# Binding a strand edge and a helix face on a dienelactone hydrolase family protein

An exposed β-strand poses a particular chemical problem. Its backbone offers hydrogen bonds to almost any partner strand, so side chains must help select one alignment and repay the cost of displacing water. The site considered here, on a dienelactone hydrolase family protein from Bacillales, combined such a strand with a largely nonpolar helix face bordered by charged residues.

Target sequence: MKKNLIHEIRNEYNRIYVLGYSVGATTAWLCSEEKCDGVIGYYGSRIRDYLEINPKCPVLLFFPQQEKSFNVDELIASLNKKSNVYTKKFAGNHGFADPYSINFCEESSTQSFESMMKFIKDIHG

Starting minibinder, 67 residues: MSEERRRRIYELAIIIEDEDGIAILRLRVEGEGDEETAEEVLEILLELIKEALRTRPRESREIRVRL

Computed backbone of the complex, before any changes:
């Protein structure tokens, strides 16, 4: 690839992060093999159905302590085997970061937001 | 049973950062809360994300889809 083309790509490149919740988190996970700079997903339960994905960007996934339909710790163990994948658990249930959910947990929401901001900062290097 | 048929809002945010600032693209899909709709929403959100990755919009906005 010619030097001028490389400079053109770099000059037009913006950093793009995809942030999703629940089904949106699974969608973000699927996009981690695309040209995005980072993926953050909250309680993406269906990610367990797409473990064949190998992310090409850093991925941060947040989970509650427990989910009704599957073992969260088993999913986390599978995800931790992958490069570029980081996981954290928080107190509460599915929806802990949604201020309009009955399951909203202010402490877990705040802590996860802080973790997300650190993650984005670390990508910037 | 009736809880499974409630309308749901499926949301995702794309955060675009450049040297001039931050733009946030919010994607919202409204539809039924069943498994078939959730799979359709996943496909719609994925396509919208791929479009945003190609076009790299510089202004915040909300894109809404109603199923």
């Amino acid at each position: 690839m010619k030097k001028n083309l490389i400079h053109e790509i770099r000059n037009e490149y913006n950093r793009i992060y995809v942030l999703g919740y629940s089904v949106g988190a699974t969608t973000a996970w699927l996009c981690s093999e695309e040209k995005c700079d980072g993926v953050i997903g909250y309680y993406g339960s269906r990610i367990r159905d797409y473990l064949e994905i190998n992310p090409k960007c850093p991925v941060l996934l947040f989970f509650p302590q427990q989910e009704k339909s599957f073992n969260v710790d088993e999913l986390i163990a599978s995800l931790n085997k992958k490069s570029n994948v980081y996981t954290k658990k928080f107190a509460g249930n599915h929806g802990f970061a949604d201020p309009y959910s009955i399951n909203f947990c202010e402490e877990s929401s705040t802590q996860s937001f802080e973790s997300m901001m650190k993650f984005i900062k670390d990508i910037h290097g | 049973m009736s809880e499974e048929r409630r309308r749901r809002i499926y949301e995702l945010a794309i955060i675009i950062e450049d040297e001039d600032g931050i733009a946030i693209l919010r994607l919202r899909v409204e539809g039924e809360g069943d498994e078939e709709t959730a799979e359709e929403v996943l496909e719609i959100l994925l396509e919208l994300i791929k479009e945003a990755l190609r076009t790299r919009p510089r202004e915040s906005r909300e894109i809404r889809v109603r199923l």

All structures and binding effects described here were computed, and none was measured in an experiment.

In the starting model, the binder's first strand paired with the target strand from R15 to L19, while its first helix lay against the target helix from V23 to C31. Each mutant was made from the working design, the best-ranked sequence at that point, and replaced it only if predicted to be better. All changes were in the binder.

## 1. D18R/R56M

D18, on the binder's first strand, touched target N14. Binder R56, in a loop, hydrogen-bonded to the backbone of that asparagine and rested against target I16. There was reason to expect that D18R/R56M made binding stronger, and it became the working design.

R18 formed a salt bridge with target E12 and a hydrogen bond to N14, while M56 lay against target N14 and I16. Either the new charge pair or a nonpolar neighbor for the isoleucine could have helped.

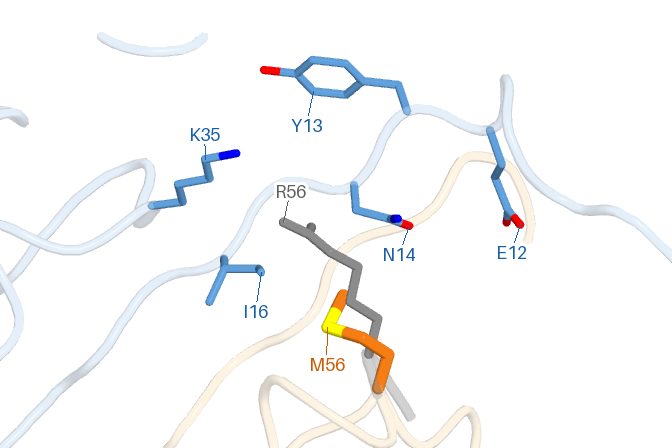
R56M near target E12, N14 and I16, with the old side chain gray, the new one orange and target residues blue. The close-ups each come from a single predicted structure, whose polar contacts are dashed; some don't hold up in repeat predictions, and the text doesn't count them.

## 2. E35L/L46S

On the binder helix, E35 formed a salt bridge with target R46, and L46 covered target T27 and L30. Following E35L/L46S, the complex showed greatly impaired predicted binding.

The model could not place the binder reliably. Losing a charge pair and exchanging leucine for a small polar residue were both plausible causes.

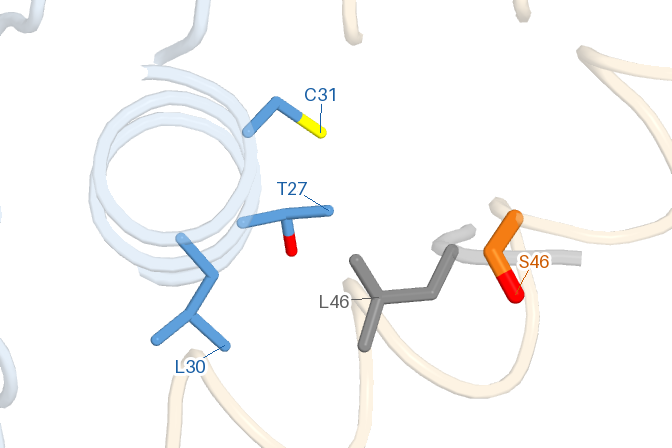
L46S laid onto the earlier design's pose, beside target T27, L30 and C31.

## 3. E17D/E35A

Binder E17 paired its backbone with target R15 and hydrogen-bonded to target H124, while binder E35 bridged to target R46. The computed verdict on E17D/E35A was a much poorer binder.

No dependable bound arrangement emerged. Aspartate keeps glutamate's charge but has less reach and suits strands less well, and alanine cannot form a salt bridge. Either change might have been responsible.

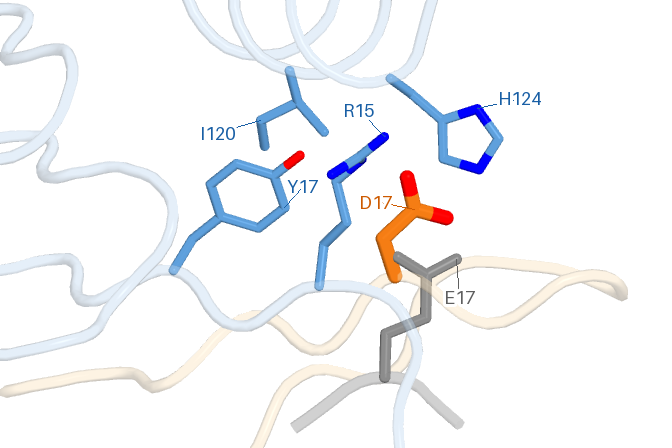
E17D with target R15, Y17, I120 and H124.

## 4. M56R

Binder M56 lay against target N14 and I16. The model said that M56R weakened the interface.

The arginine touched target I16 but did not regain its hydrogen bond to N14, and binder L46 lost contact with target L30. Because binder R18 stayed in place, this mutant isolated position 56. Methionine probably suited the nonpolar target I16 better than a charged side chain did.

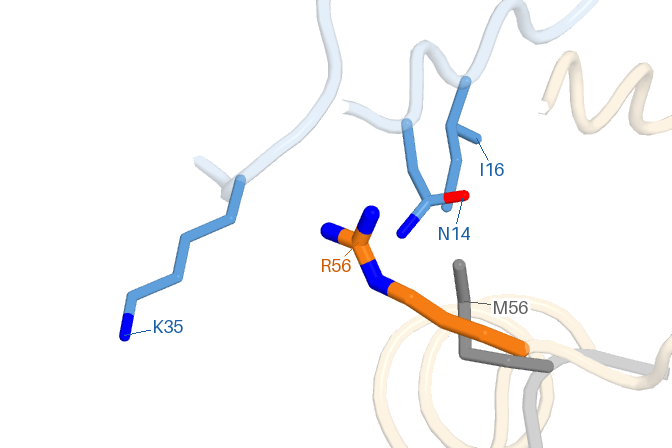
M56R beside target N14, I16 and K35.

## 5. A23V

A23, on the binder's second strand, had no consistent contact with the target. There was reason to expect stronger binding from A23V, and it was carried forward with D18R/R56M.

The valine made no lasting target contact either, so the contacts did not explain the gain. Valine favors β-strands and may have steadied the binder's own fold.

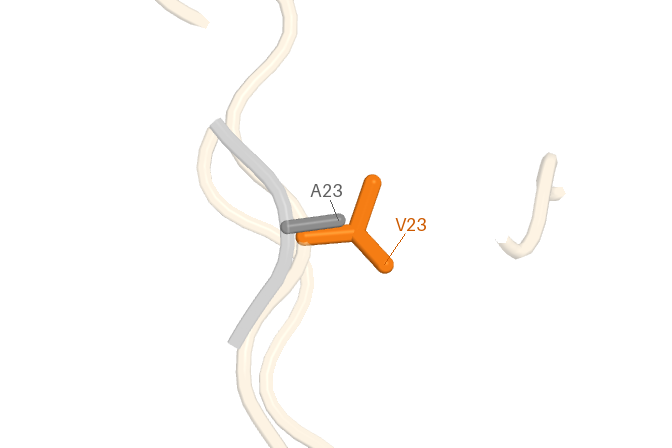
A23V, with no target residue near enough to be drawn.

## 6. I15V/M56F

Binder I15 met target Y17 through both backbone hydrogen bonding and packing, and binder M56 touched target N14 and I16. Following I15V/M56F, predicted binding fell sharply.

V15 kept the backbone pairing but no longer leaned on the tyrosine, while F56 contacted target I9 instead of N14 and I16. Valine may have been too short, or the rigid aromatic ring unable to settle where flexible methionine had.

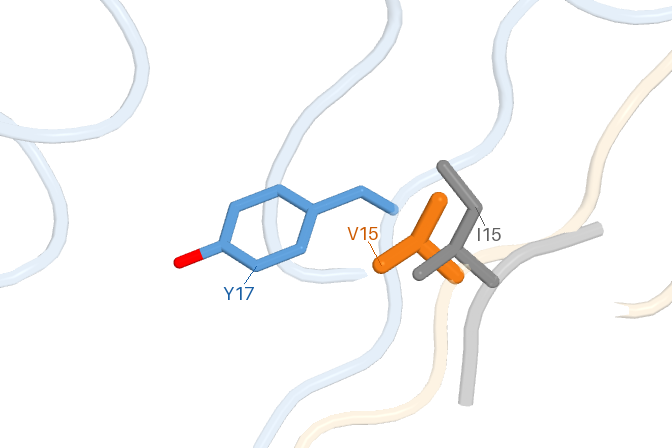
I15V beside target Y17.

## 7. Y10F/E17D

Toward opposite ends of the binder's first strand, Y10 rested on target V23 and E17 bonded to target R15 and H124. The predicted verdict on Y10F/E17D was a severely impaired binder.

Its position on the target was uncertain. E17D had also been present in mutant 3, which cast suspicion on aspartate, although loss of the tyrosine hydroxyl could have contributed.

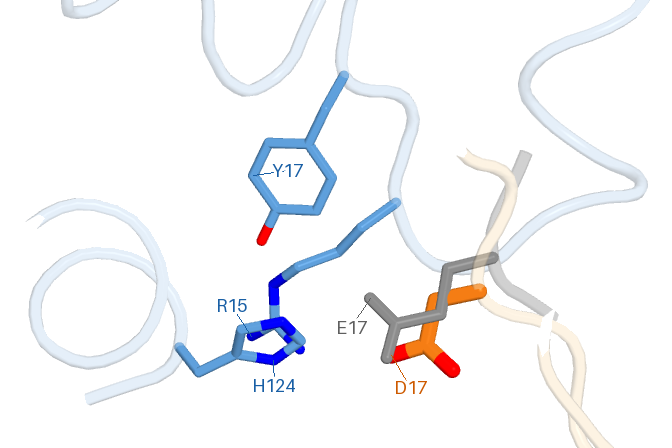
E17D with target R15, Y17 and H124.

## 8. L46H/R58K

In the working design, binder L46 touched target T27, while binder R58, in a loop, had no regular target partner. The model said that L46H/R58K greatly weakened the interface.

H46 contacted target L30 instead of T27, and K58 remained unengaged. A polar ring on a largely nonpolar helix face seemed the likelier cause, consistent with the serine in mutant 2, but neither was tested alone.

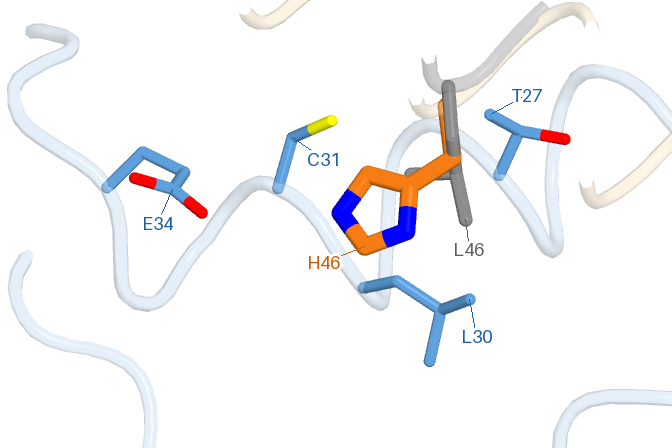
L46H among target T27, L30, C31 and E34.

## 9. M56R

Binder M56, still against target N14 and I16, was changed to arginine again, now with A23V present. There was reason to expect that this made binding much weaker.

R56 touched target Y13 and neither of methionine's partners. Binder V41 gained a contact with target V23, apparently without making up the loss. As in mutant 4, a nonpolar side chain seemed the better match for target I16.

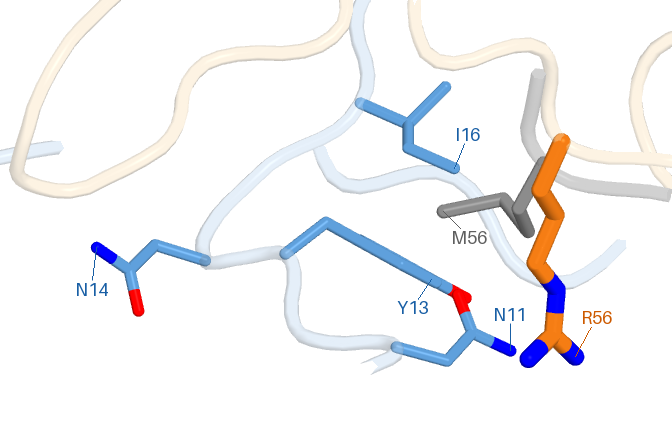
M56R with target N11, Y13, N14 and I16.

## 10. E11K/I14A

On the binder's first strand, E11 grazed target G20, Y21 and G24, and I14 grazed target I16 and Y17. Following E11K/I14A, the modelled complex showed far poorer binding.

The binder adopted a different pose. K11 lay against target Y13 and hydrogen-bonded with N14, while A14 only brushed target Y17 and L19. The charge reversal, or the loss of a strand-favoring isoleucine, may have destabilized the original alignment.

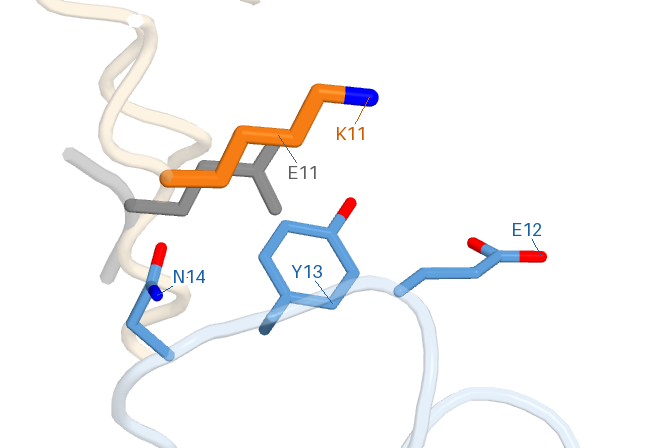
E11K near target E12, Y13 and N14, with the old binder laid onto the new pose.

## 11. L12I/E35T

Binder L12 reached from the first strand to target V18, G24 and T27, and binder E35 paired with target R46. The computed verdict on L12I/E35T was a much weaker binder.

I12 kept target V18 and T27 but exchanged G24 for G20. T35 had no lasting partner, and binder L42 lost target T26. The missing salt bridge or isoleucine's branching close to the backbone could have outweighed small packing gains elsewhere.

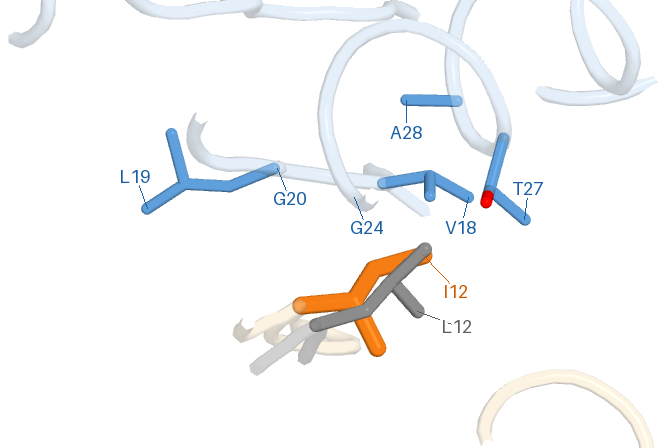
L12I among target V18, G20, G24 and T27.

## 12. E17D/A38M

Binder E17 bonded to target R15 and H124, while A38, on the binder helix, lay just within reach of target V23 and R46. The model said that E17D/A38M severely weakened the interface.

As with the earlier E17D mutants, no trustworthy pose was found. Aspartate was again suspect, though methionine might also have crowded a space that suited alanine.

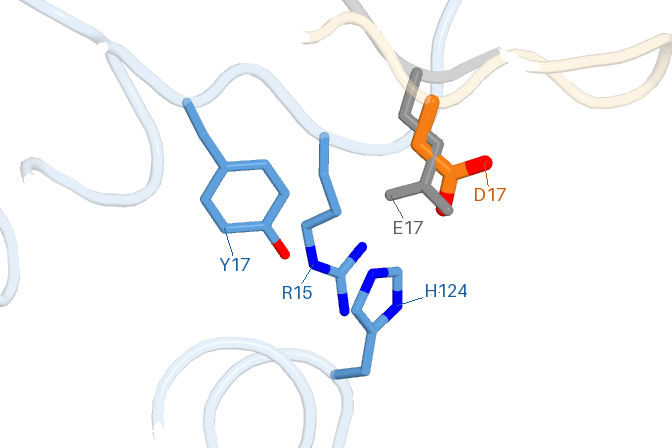
E17D beside target R15, Y17 and H124.

## 13. R8N/L42N

R8, on the binder's first strand, made no persistent target contact, whereas L42, on its helix, covered target T26 and L30. There was reason to expect far weaker binding from R8N/L42N.

The bound arrangement could not be assigned with confidence. Burying an amide in place of leucine is costly without hydrogen-bond partners, so L42N was the more probable cause, though it was not isolated.

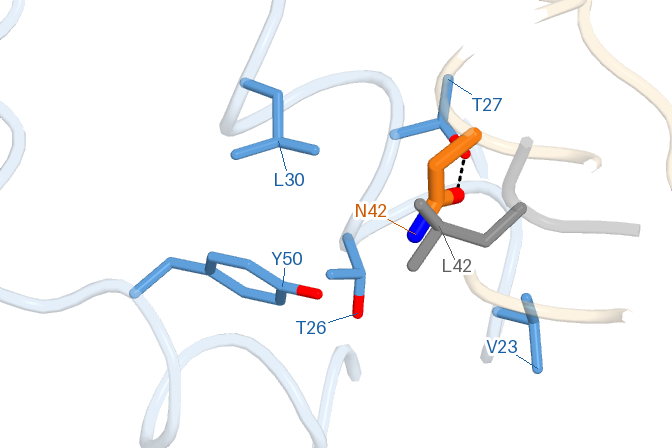
L42N with target V23, T26, T27, L30 and Y50.

## 14. E17L

Binder E17 paired with the backbone of target R15 and hydrogen-bonded to target H124. Following E17L, predicted binding was about unchanged, and the working design kept glutamate.

The pose, however, was different. L17 nestled against target V18, G24, T27 and A28, much the same patch that binder L12 had occupied, and its backbone paired with target L19 and Y21. This patch apparently attracted leucine. The tie therefore did not show that leucine could replace glutamate in the original pose.

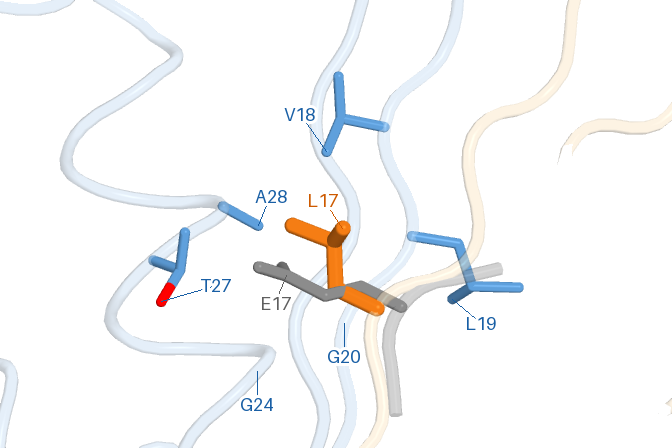
E17L near target V18, G24, T27 and A28, with the old binder laid onto the new pose.

## 15. I14L/K50R

Binder I14 lightly touched target I16 and Y17, and K50, on the binder helix, had no stable target partner. The predicted verdict on I14L/K50R was an improved binder, and both changes entered the working design.

R50 formed a salt bridge with target E34, while L14 only brushed target I16, Y17 and V18. Binder V41 and L42 gained contact with target V23, and L42 also with T27, although binder L53 lost target I16. Arginine's reach may have helped seat the helix, but the contributions of the two changes could not be separated.

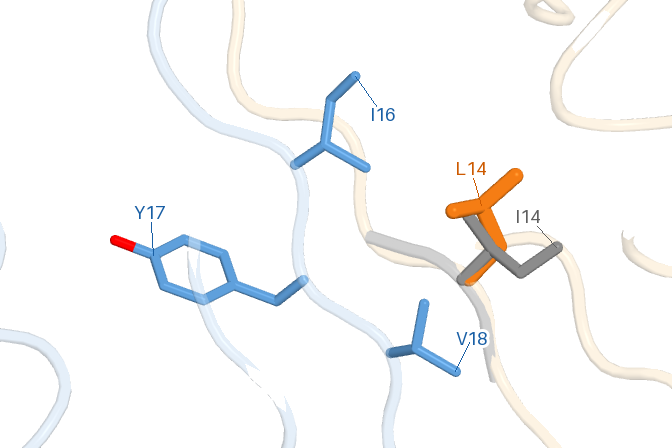
I14L beside target I16, Y17 and V18.

## 16. I16M/L45I

Binder I16, on the first strand, grazed target R15, and binder L45, on the helix, rested on target T27. The model said that I16M/L45I weakened the interface.

The pose shifted, with M16 against target Y13 and I16, and I45 against target V23 and T27. Binder E17 gained a salt bridge with target R15 but lost its hydrogen bond to H124, and binder I15 lost its packing against target Y17. The new contacts were perhaps worth less than those they displaced.

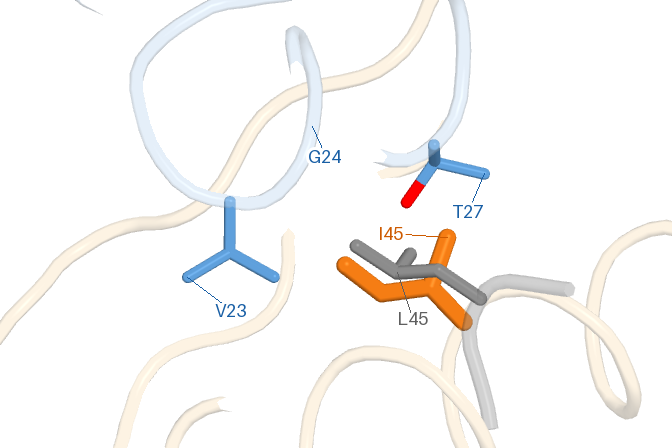
L45I with target V23, G24 and T27.

## The final design and what the target favored

The best design was mutant 15, which carried I14L/D18R/A23V/K50R/R56M relative to the start. It was predicted to bind far better than the starting binder, and its interface was modelled with confidence.

Final sequence: MSEERRRRIYELALIIEREDGIVILRLRVEGEGDEETAEEVLEILLELIREALRTMPRESREIRVRL

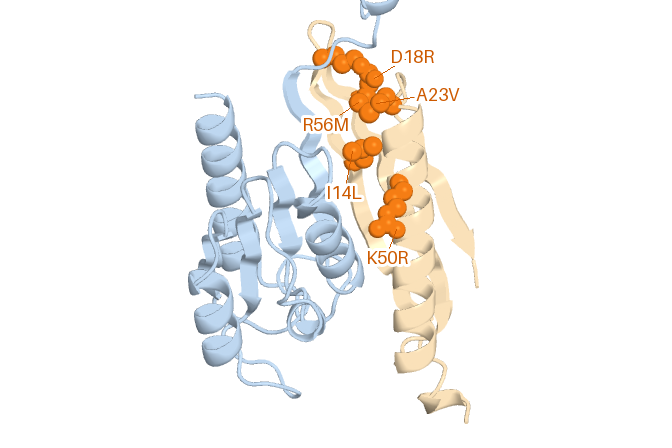
The whole final complex, with the target pale blue, the binder pale orange and side chains that differ from the start as orange spheres.

The predictions favored a binder strand whose backbone at positions 11, 13, 15 and 17 paired with target Y21, L19, Y17 and R15, respectively. Along that strand, the preferred design had leucine at 12 to fill the patch between target V18 and T27, isoleucine at 15 against target Y17, and glutamate at 17 to reach target H124.

On the binder helix, the predictions favored aliphatic side chains at 41, 42, 45, 46 and 49 over the target face from V23 to C31. Complementary charges flanked them, with binder E35 opposite target R46 and binder R50 opposite target E34. Single changes gave the clearest support to flexible, nonpolar methionine at binder position 56, beside target I16, and to valine at binder position 23, outside the interface.

The predictions argued directly against arginine at binder position 56. They also disfavored mutants with aspartate at 17, polar residues at 42 or 46, or no acid at 35, although those changes were only ever seen alongside others.